The nanobody covered a strand of its target, an AsnC family transcriptional regulator from Thermoprotei, along with a neighbouring helix and nearby loops. This surface mixed hydrophobic side chains with threonines and charged residues. All structures and outcomes here were computed, so experiments might show something different.

Target sequence: MAKSAAIVLIQTEIGAESKVLDELYKIPEVKEAYVVYGTYDVVVKIEAEALEKIREIVTNHVRRLPDIRTTVTMIVVEERMKSSPSH

Starting nanobody: EVQLVESGGGVVQPGGSLRLSCAASGFTFSRYFMYWYRQAAGIERELIASITPLGRTDYVDSVKGRFTISRDNSENTMYLQMNSLRAEDTGLYYCAAFPAIWSDYDDDGGPMYWGQGTLVTVSS

The predicted pose of the binder on its target:
């Protein structure tokens, strides 16, 4: 069964970045998250069984967290993992 | 305004071929996942083929090897080439589109767009 993935860019209220990061990790479908410098404050990767599930997670779980101002969701179209070096 | 318009349906004998088209307008076609669904009488609509913005395809087992999804981003059109058609392929064929990127302000009403469908009848 193929899984779907998204990268979500989040702007938080000033100073809330670490709190938002902690809350994001309570969501089972969140796989990794980062506080970053730039236009957005937090970047999170979500994996789920289907694209509609990703939309549900963003709408009902991510956006409902306190101190989130805006989100942009980008569906992963192709993913490659860097393998361990050769033998 | 978003529109998806299917065409190319018709009546064909078993073993025959048809090519469906889906003409899209009102959105940036190259940034959308595109899908073909089909609906036989009395059955829920089923996904049968998908194609990503980068052209990667996927199929349900019942159509693998017989159907080919493709897209032409310069013409804003998706296609479904259907070969070796069987009676069980009879149904209403829909195109659908799902965006690869959206923001809070774009998310009103859900992201999946649908065409009206084109009828394929496979009969002797």
């Amino acid at each position: 069964m193929a899984k779907s993935a998204a990268i979500v860019l989040i702007q938080t209220e000033i100073g809330a970045e670490s709190k938002v990061l902690d809350e994001l990790y309570k969501i089972p479908e969140v796989k990794e998250a980062y506080v970053v410098y730039g236009t957005y404050d937090v970047v999170v990767k979500i994996e789920a069984e289907a694209l509609e599930k990703i939309r549900e997670i963003v709408t009902n779980h991510v956006r409902r967290l306190p101190d989130i101002r805006t989100t942009v969701t980008m569906i992963v179209v192709e993913e490659r993992m860097k393998s361990s070096p050769s033998h | 305004e978003v529109q998806l318009v299917e065409s190319g349906g018709g009546v064909v004998q078993p073993g025959g071929s048809l090519r469906l088209s889906c003409a899209a307008s009102g959105f940036t076609f190259s940034r959308y996942f595109m899908y073909w669904y089909r609906q036989a009488a009395g059955i829920e609509r089923e996904l049968i083929a998908s194609i990503t913005p980068l052209g990667r395809t996927d199929y349900v087992d019942s159509v693998k090897g017989r159907f080919t999804i493709s897209r032409d981003n310069s013409e804003n059109t998706m296609y479904l080439q259907m070969n070796s058609l069987r009676a069980e392929d009879t149904g209403l064929y829909y195109c659908a589109a799902f965006p690869a990127i959206w923001s809070d302000y774009d998310d009103d009403g859900g992201p999946m767009y649908w065409g009206q469908g084109t009828l394929v009848t496979v009969s002797s």

Numbering is sequential along each chain rather than by an antibody scheme, and residues belong to the binder unless assigned to the target. At the start, CDR3 ran alongside the strand, with A100, W102 and D104 forming backbone hydrogen bonds to target I75, T73 and T71. F33 of CDR1 lay against target L51, I75 and V77, while P53 and L54 of CDR2 also met target V77. Each mutant was compared with the best design so far, called the parent sequence.

For I101P, the prediction was that binding fell sharply. I101 had rested on target V72 and M74, and the mutant could not be placed reliably. Proline restricts the backbone and lacks an amide hydrogen, so it probably distorted the stretch of CDR3 that paired with the strand.

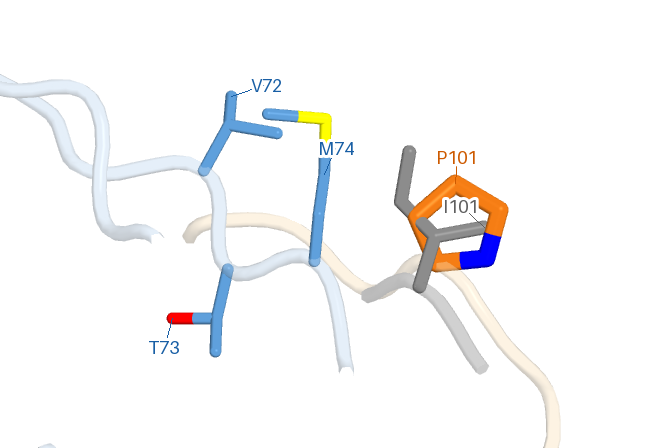
I101P beside target V72, T73 and M74, with the old side chain gray, the new one orange and target residues blue. In every panel, a dashed line is a polar contact in that particular model; the discussion ignores those that don't recur across predictions.

With Y35V, S103I and D104Y, the complex was predicted to form far less readily. Y35 and S103 had only grazed the target, whereas D104 had made a salt bridge to target R63 and hydrogen bonds to target T71. Losing that small acid was a plausible cause, though no dependable pose emerged to help separate the three effects.

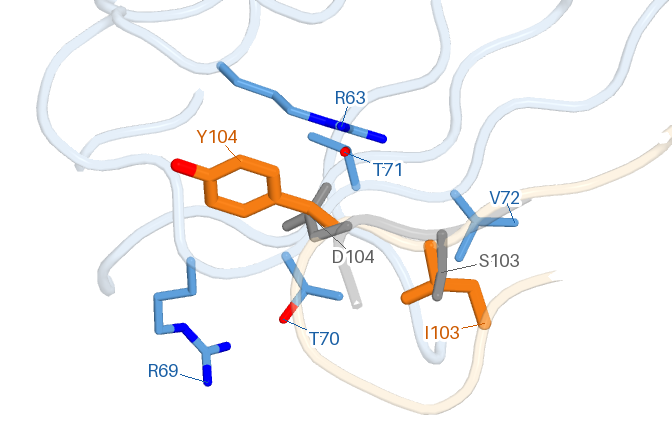
D104Y and S103I near target R63, T70, T71 and V72.

The modelled interaction between the target and the F98M, D104Q, G110Q mutant suffered badly, leaving its placement uncertain. Glutamine could not supply the charge that D104 had offered target R63. The mutant also gave up an aromatic ring against target L51 and added a side chain near target R55, so the blame may have been shared.

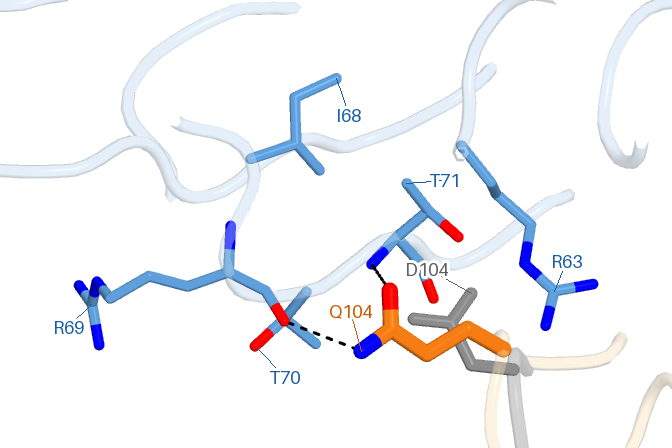
D104Q with target R63, T70 and T71.

Set against the parent sequence, the P111R mutant was expected to bind tighter, and it was carried forward. The CDR3 proline had leaned on target R55, which the arginine only brushed. Contacts did not explain the gain, although removing a rigid proline may have let the loop settle more comfortably.

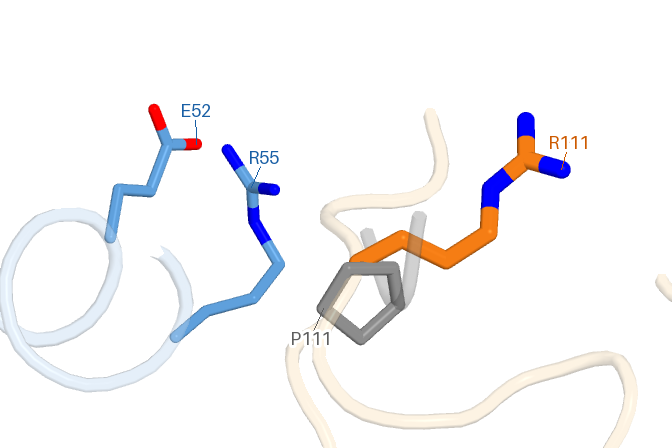
P111R next to target E52 and R55.

For F98Q, G109Y and G110S, computed binding was far down, with no trustworthy pose. A polar amide replaced the ring on target L51, and CDR3 lost two glycines, including G110, whose backbone had hydrogen bonded to target R55. Either poorer hydrophobic packing or reduced loop freedom could have been responsible.

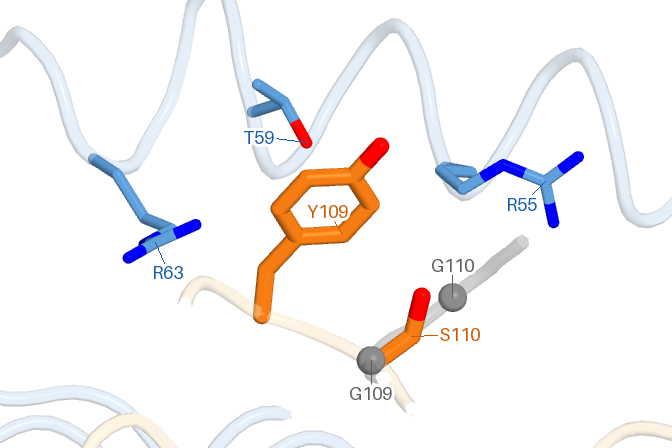
G109Y and G110S near target R55, T59 and R63.

After P99V, W102S, D104W and R111Y, the modelled complex formed much less readily and had no reliable arrangement. W102 had covered target R55, T73 and I75, while D104 had sat against target R63, T70 and T71. Shrinking one and enlarging the other probably spoiled the fit along the strand, though the remaining substitutions may have contributed.

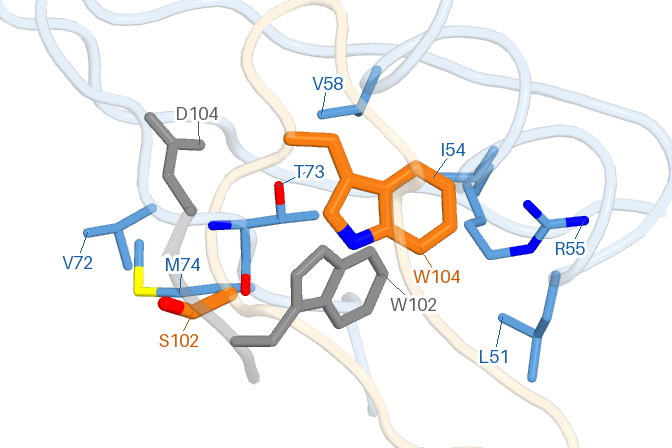
D104W and W102S, with the mutant laid onto the earlier design's pose, near target I54, R55, V72 and T73.

The target's predicted interaction with the W102S mutant suffered. Serine kept the backbone hydrogen bond to target T73 but lost the tryptophan's packing against target R55, T73 and I75, and F33 slipped off target L51. This single substitution suggested that the broad indole ring supplied something backbone pairing could not.

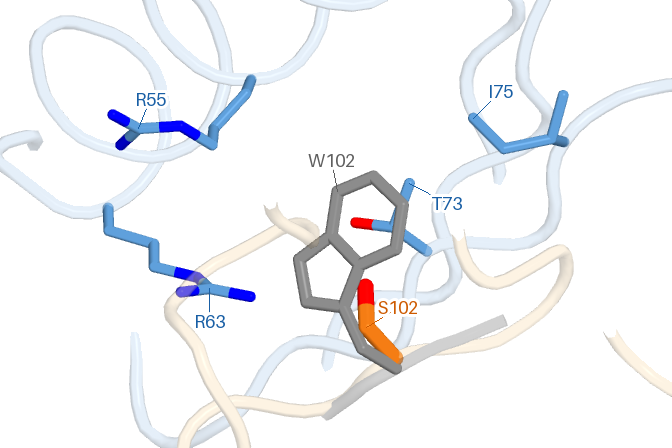
W102S facing target R55, T73 and I75.

Compared with the parent sequence, the D58Y, A100V, W102Q, M112R mutant was predicted to bind far more weakly. No convincing pose was found. A100 and W102 had both paired with the strand, so crowding at the first or losing the ring at the second seemed likelier causes than changing the peripheral D58 and M112.

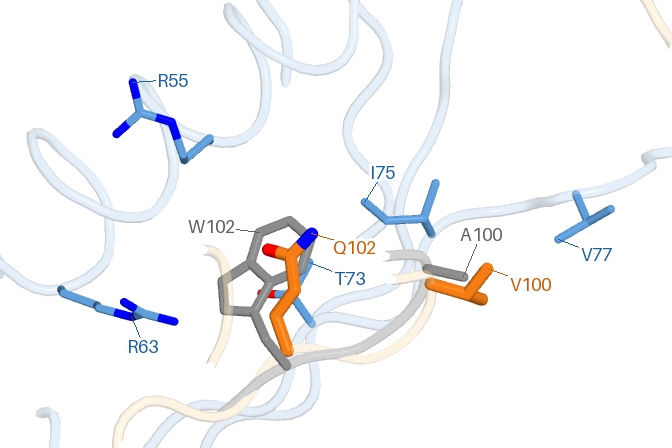
W102Q and A100V alongside target R55, T73, I75 and V77.

The call for L54I, F98N and G109W was that predicted binding went down. The new tryptophan reached target V58, T59 and R63, and the isoleucine touched target E78 as well as V77. However, N98 scarcely met target L51, I101 left target V72, and D104 no longer lay against target R63. The added contacts apparently did not repay those losses.

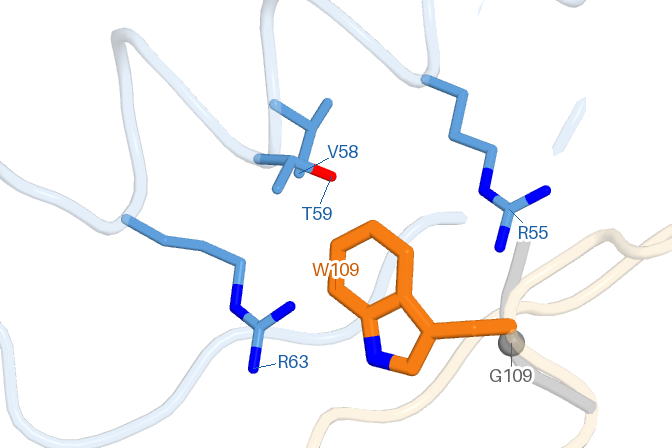
G109W among target R55, V58, T59 and R63.

With R31G, Y35I and Y105N, the complex was predicted to form more readily, and this mutant became the parent sequence. Position 31 made no lasting contact in either form, position 35 still only skimmed target L51, and N105 gave up the tyrosine's contact with target T70. The contacts left this improvement unexplained.

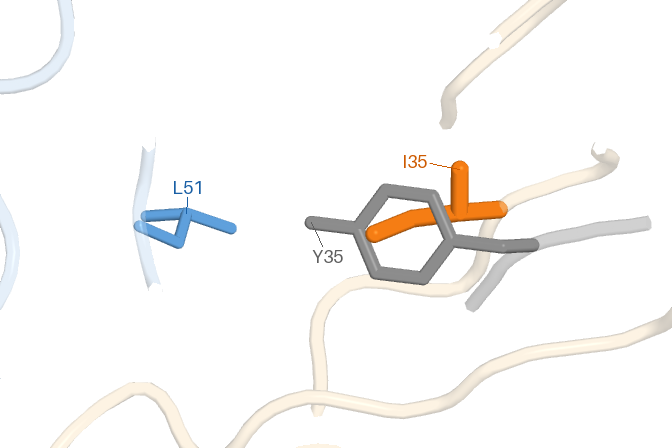
Y35I beside target L51.

The computed interaction between the target and the L54T mutant was essentially unaffected, so leucine stayed. Threonine lost the contact with target V77, as did P53, while other contacts shifted, bringing W102 onto target I54 and M112 onto target L51. Gains and losses may have roughly cancelled.

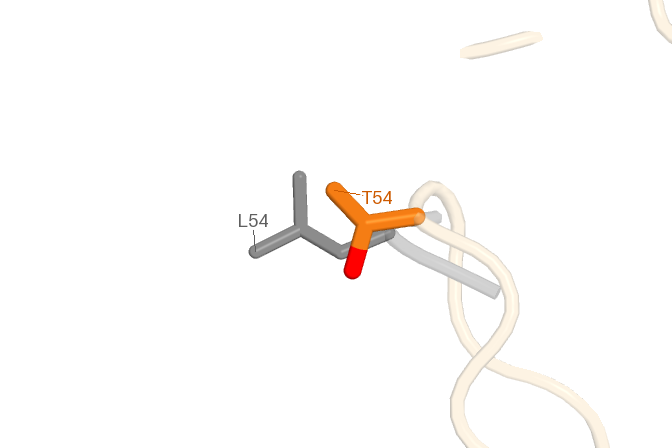
L54T, with the old binder laid onto the new pose and no target residue near enough to draw.

The G31R, R56K, R111K mutant and the parent sequence were expected to bind about equally, and the substitutions were not kept. In CDR2, lysine lost the salt bridge from R56 to target E78, suggesting that this pairing was dispensable. K111 brushed target R55 just as arginine had, and position 31 remained off the interface.

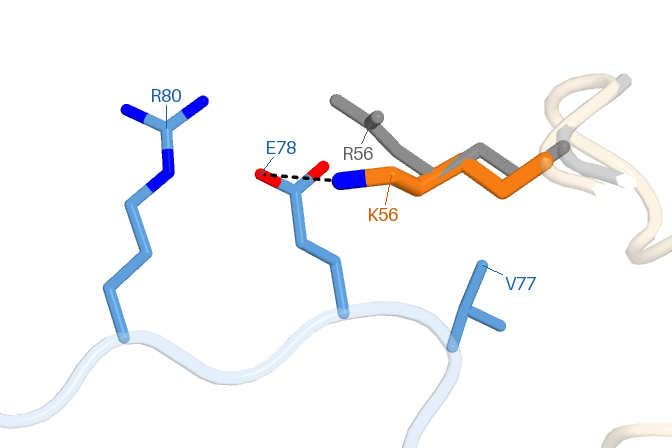
R56K near target V77, E78 and R80.

For I35Y, T52S, I101V and W102F, modelled binding was down. Y35 gained packing on target L51, but each smaller side chain surrendered something: S52 drew back from target V77, V101 lost target V72, and F102 lost target R55. Even these conservative trims may have left the surface underfilled, although none was tested alone.

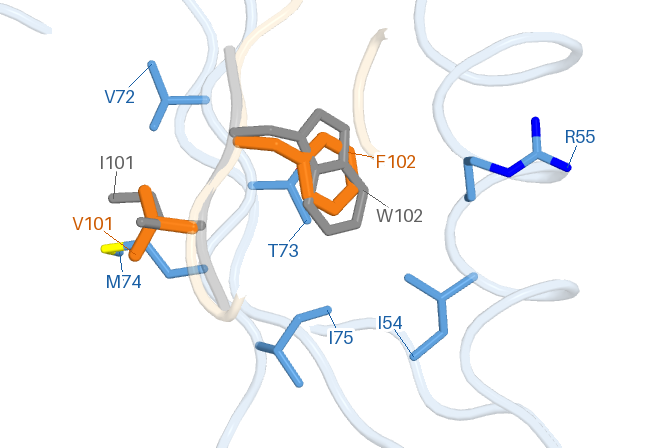
W102F and I101V with target R55, V72, T73, M74 and I75.

After G110D, the complex was computed to form less readily. Aspartate kept the backbone hydrogen bond to target R55 and added packing against it, yet made no salt bridge despite the opposite charges. Glycine can adopt backbone angles that strain other residues, which may have mattered more than the extra contact.

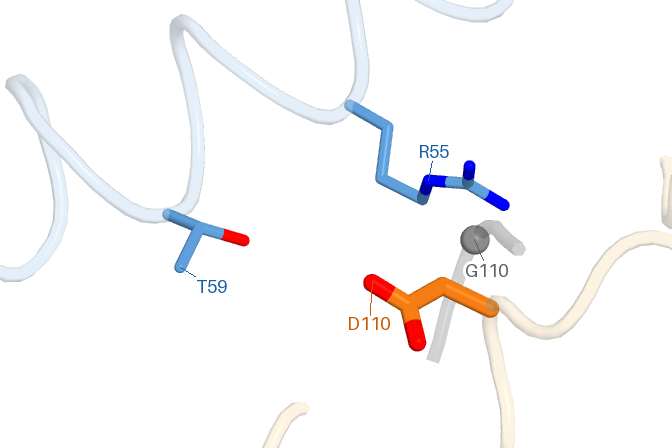
G110D beside target R55 and T59.

The predicted interaction of the target with the G31R, I35Y, R111P mutant suffered greatly. These reversions hardly altered their own contacts, though F98 lost its hold on target I75. Because R31 had been tolerated in an earlier combination, the bulky tyrosine or the rigid proline seemed more suspect, perhaps acting through the shape of CDR3.

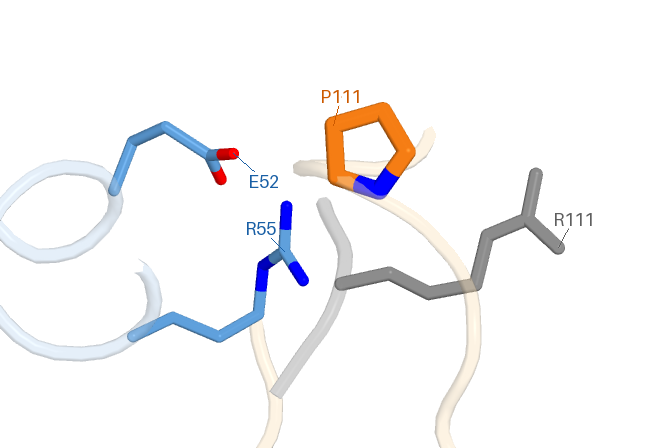
R111P near target E52 and R55.

Against the parent sequence, the G55S, R56K, S103T, D107P mutant was predicted to bind tighter, and all four substitutions were carried forward. T103 settled onto target V72, which serine had only grazed, and P107 came within reach of target R55. S55 made no stable contact, while the salt bridge to target E78 and the G110 hydrogen bond to target R55 disappeared. Threonine's extra methyl group and preference for strands offered one explanation, but its effect was not isolated.

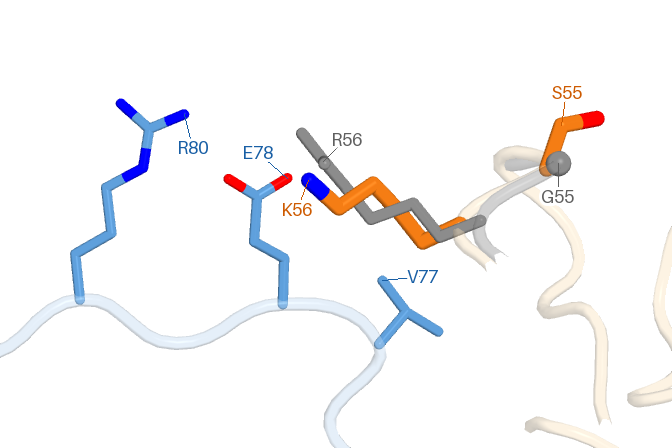
R56K and G55S with target V77, E78 and R80.

For G110Y, the prediction was a steep drop in binding. Tyrosine spread over target R55, T59 and R63, and its backbone hydrogen bonded to the first of these. Meanwhile, I101 came away from target V72 and M74, and F98 from target I75. The large ring seemed to gain its contacts by pulling CDR3 side chains off the strand.

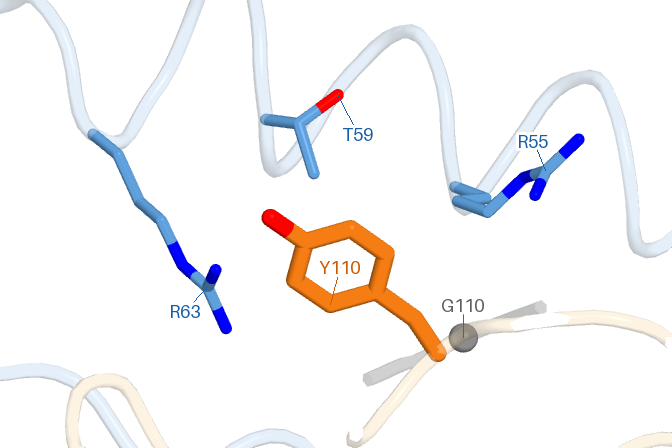
G110Y against target R55, T59 and R63.

With I35L, D58L, F98D and T103K, the complex was expected to form far less readily. D98 traded packing on target L51 and I75 for a salt bridge to target R55, and I101 again lost target V72 and M74. K103 still met target V72, while the leucines made little or no contact. A new charge pair was apparently a poor exchange for hydrophobic coverage.

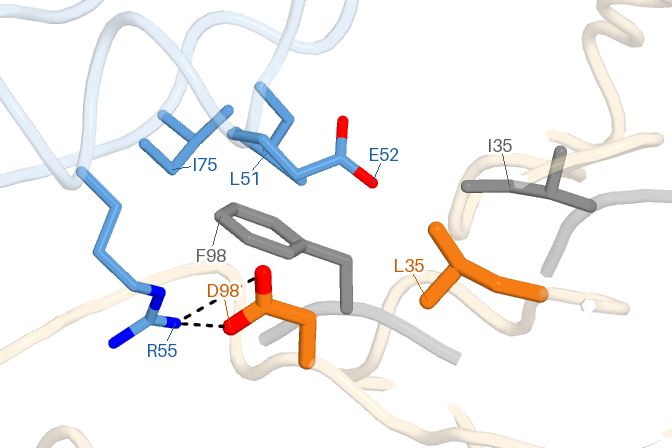
F98D and I35L near target L51, E52, R55 and I75.

The best design overall carried R31G, Y35I, G55S, R56K, S103T, Y105N, D107P and P111R. It was predicted to bind far better than the starting nanobody, and its interface was modelled with confidence.

Final nanobody: EVQLVESGGGVVQPGGSLRLSCAASGFTFSGYFMIWYRQAAGIERELIASITPLSKTDYVDSVKGRFTISRDNSENTMYLQMNSLRAEDTGLYYCAAFPAIWTDNDPDGGRMYWGQGTLVTVSS

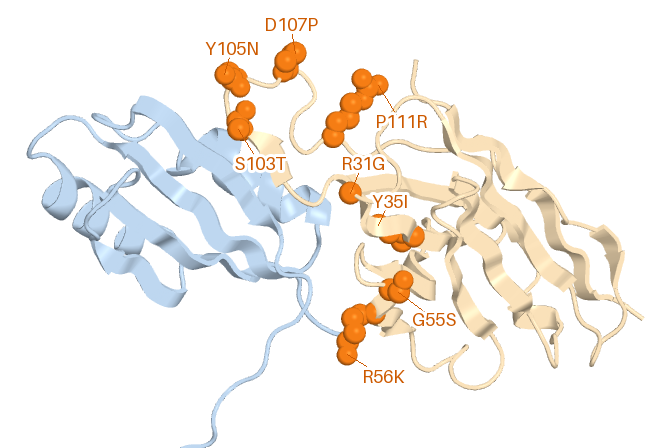
The whole final complex, with the target pale blue, the binder pale orange and side chains that differ from the start as orange spheres.

The predictions favored a binder whose CDR3 paired with the target strand through the backbones of A100, W102 and D104. Along that stretch, they preferred isoleucine at 101 over target V72 and M74, and tryptophan at 102 across target R55, T73 and I75. Combined substitutions gave less direct support for a small acid at 104 near target R63, threonine at 103, and phenylalanine at 98 to share target L51 and I75 with F33. Further along the loop, glycine suited position 110, and arginine served better than proline at 111, whereas the CDR2 positions 54 and 56 tolerated change. The models argued against proline at 101, smaller side chains at 102, polar residues at 98, and bulk at 109 or 110 that won peripheral contacts at the expense of packing on the strand.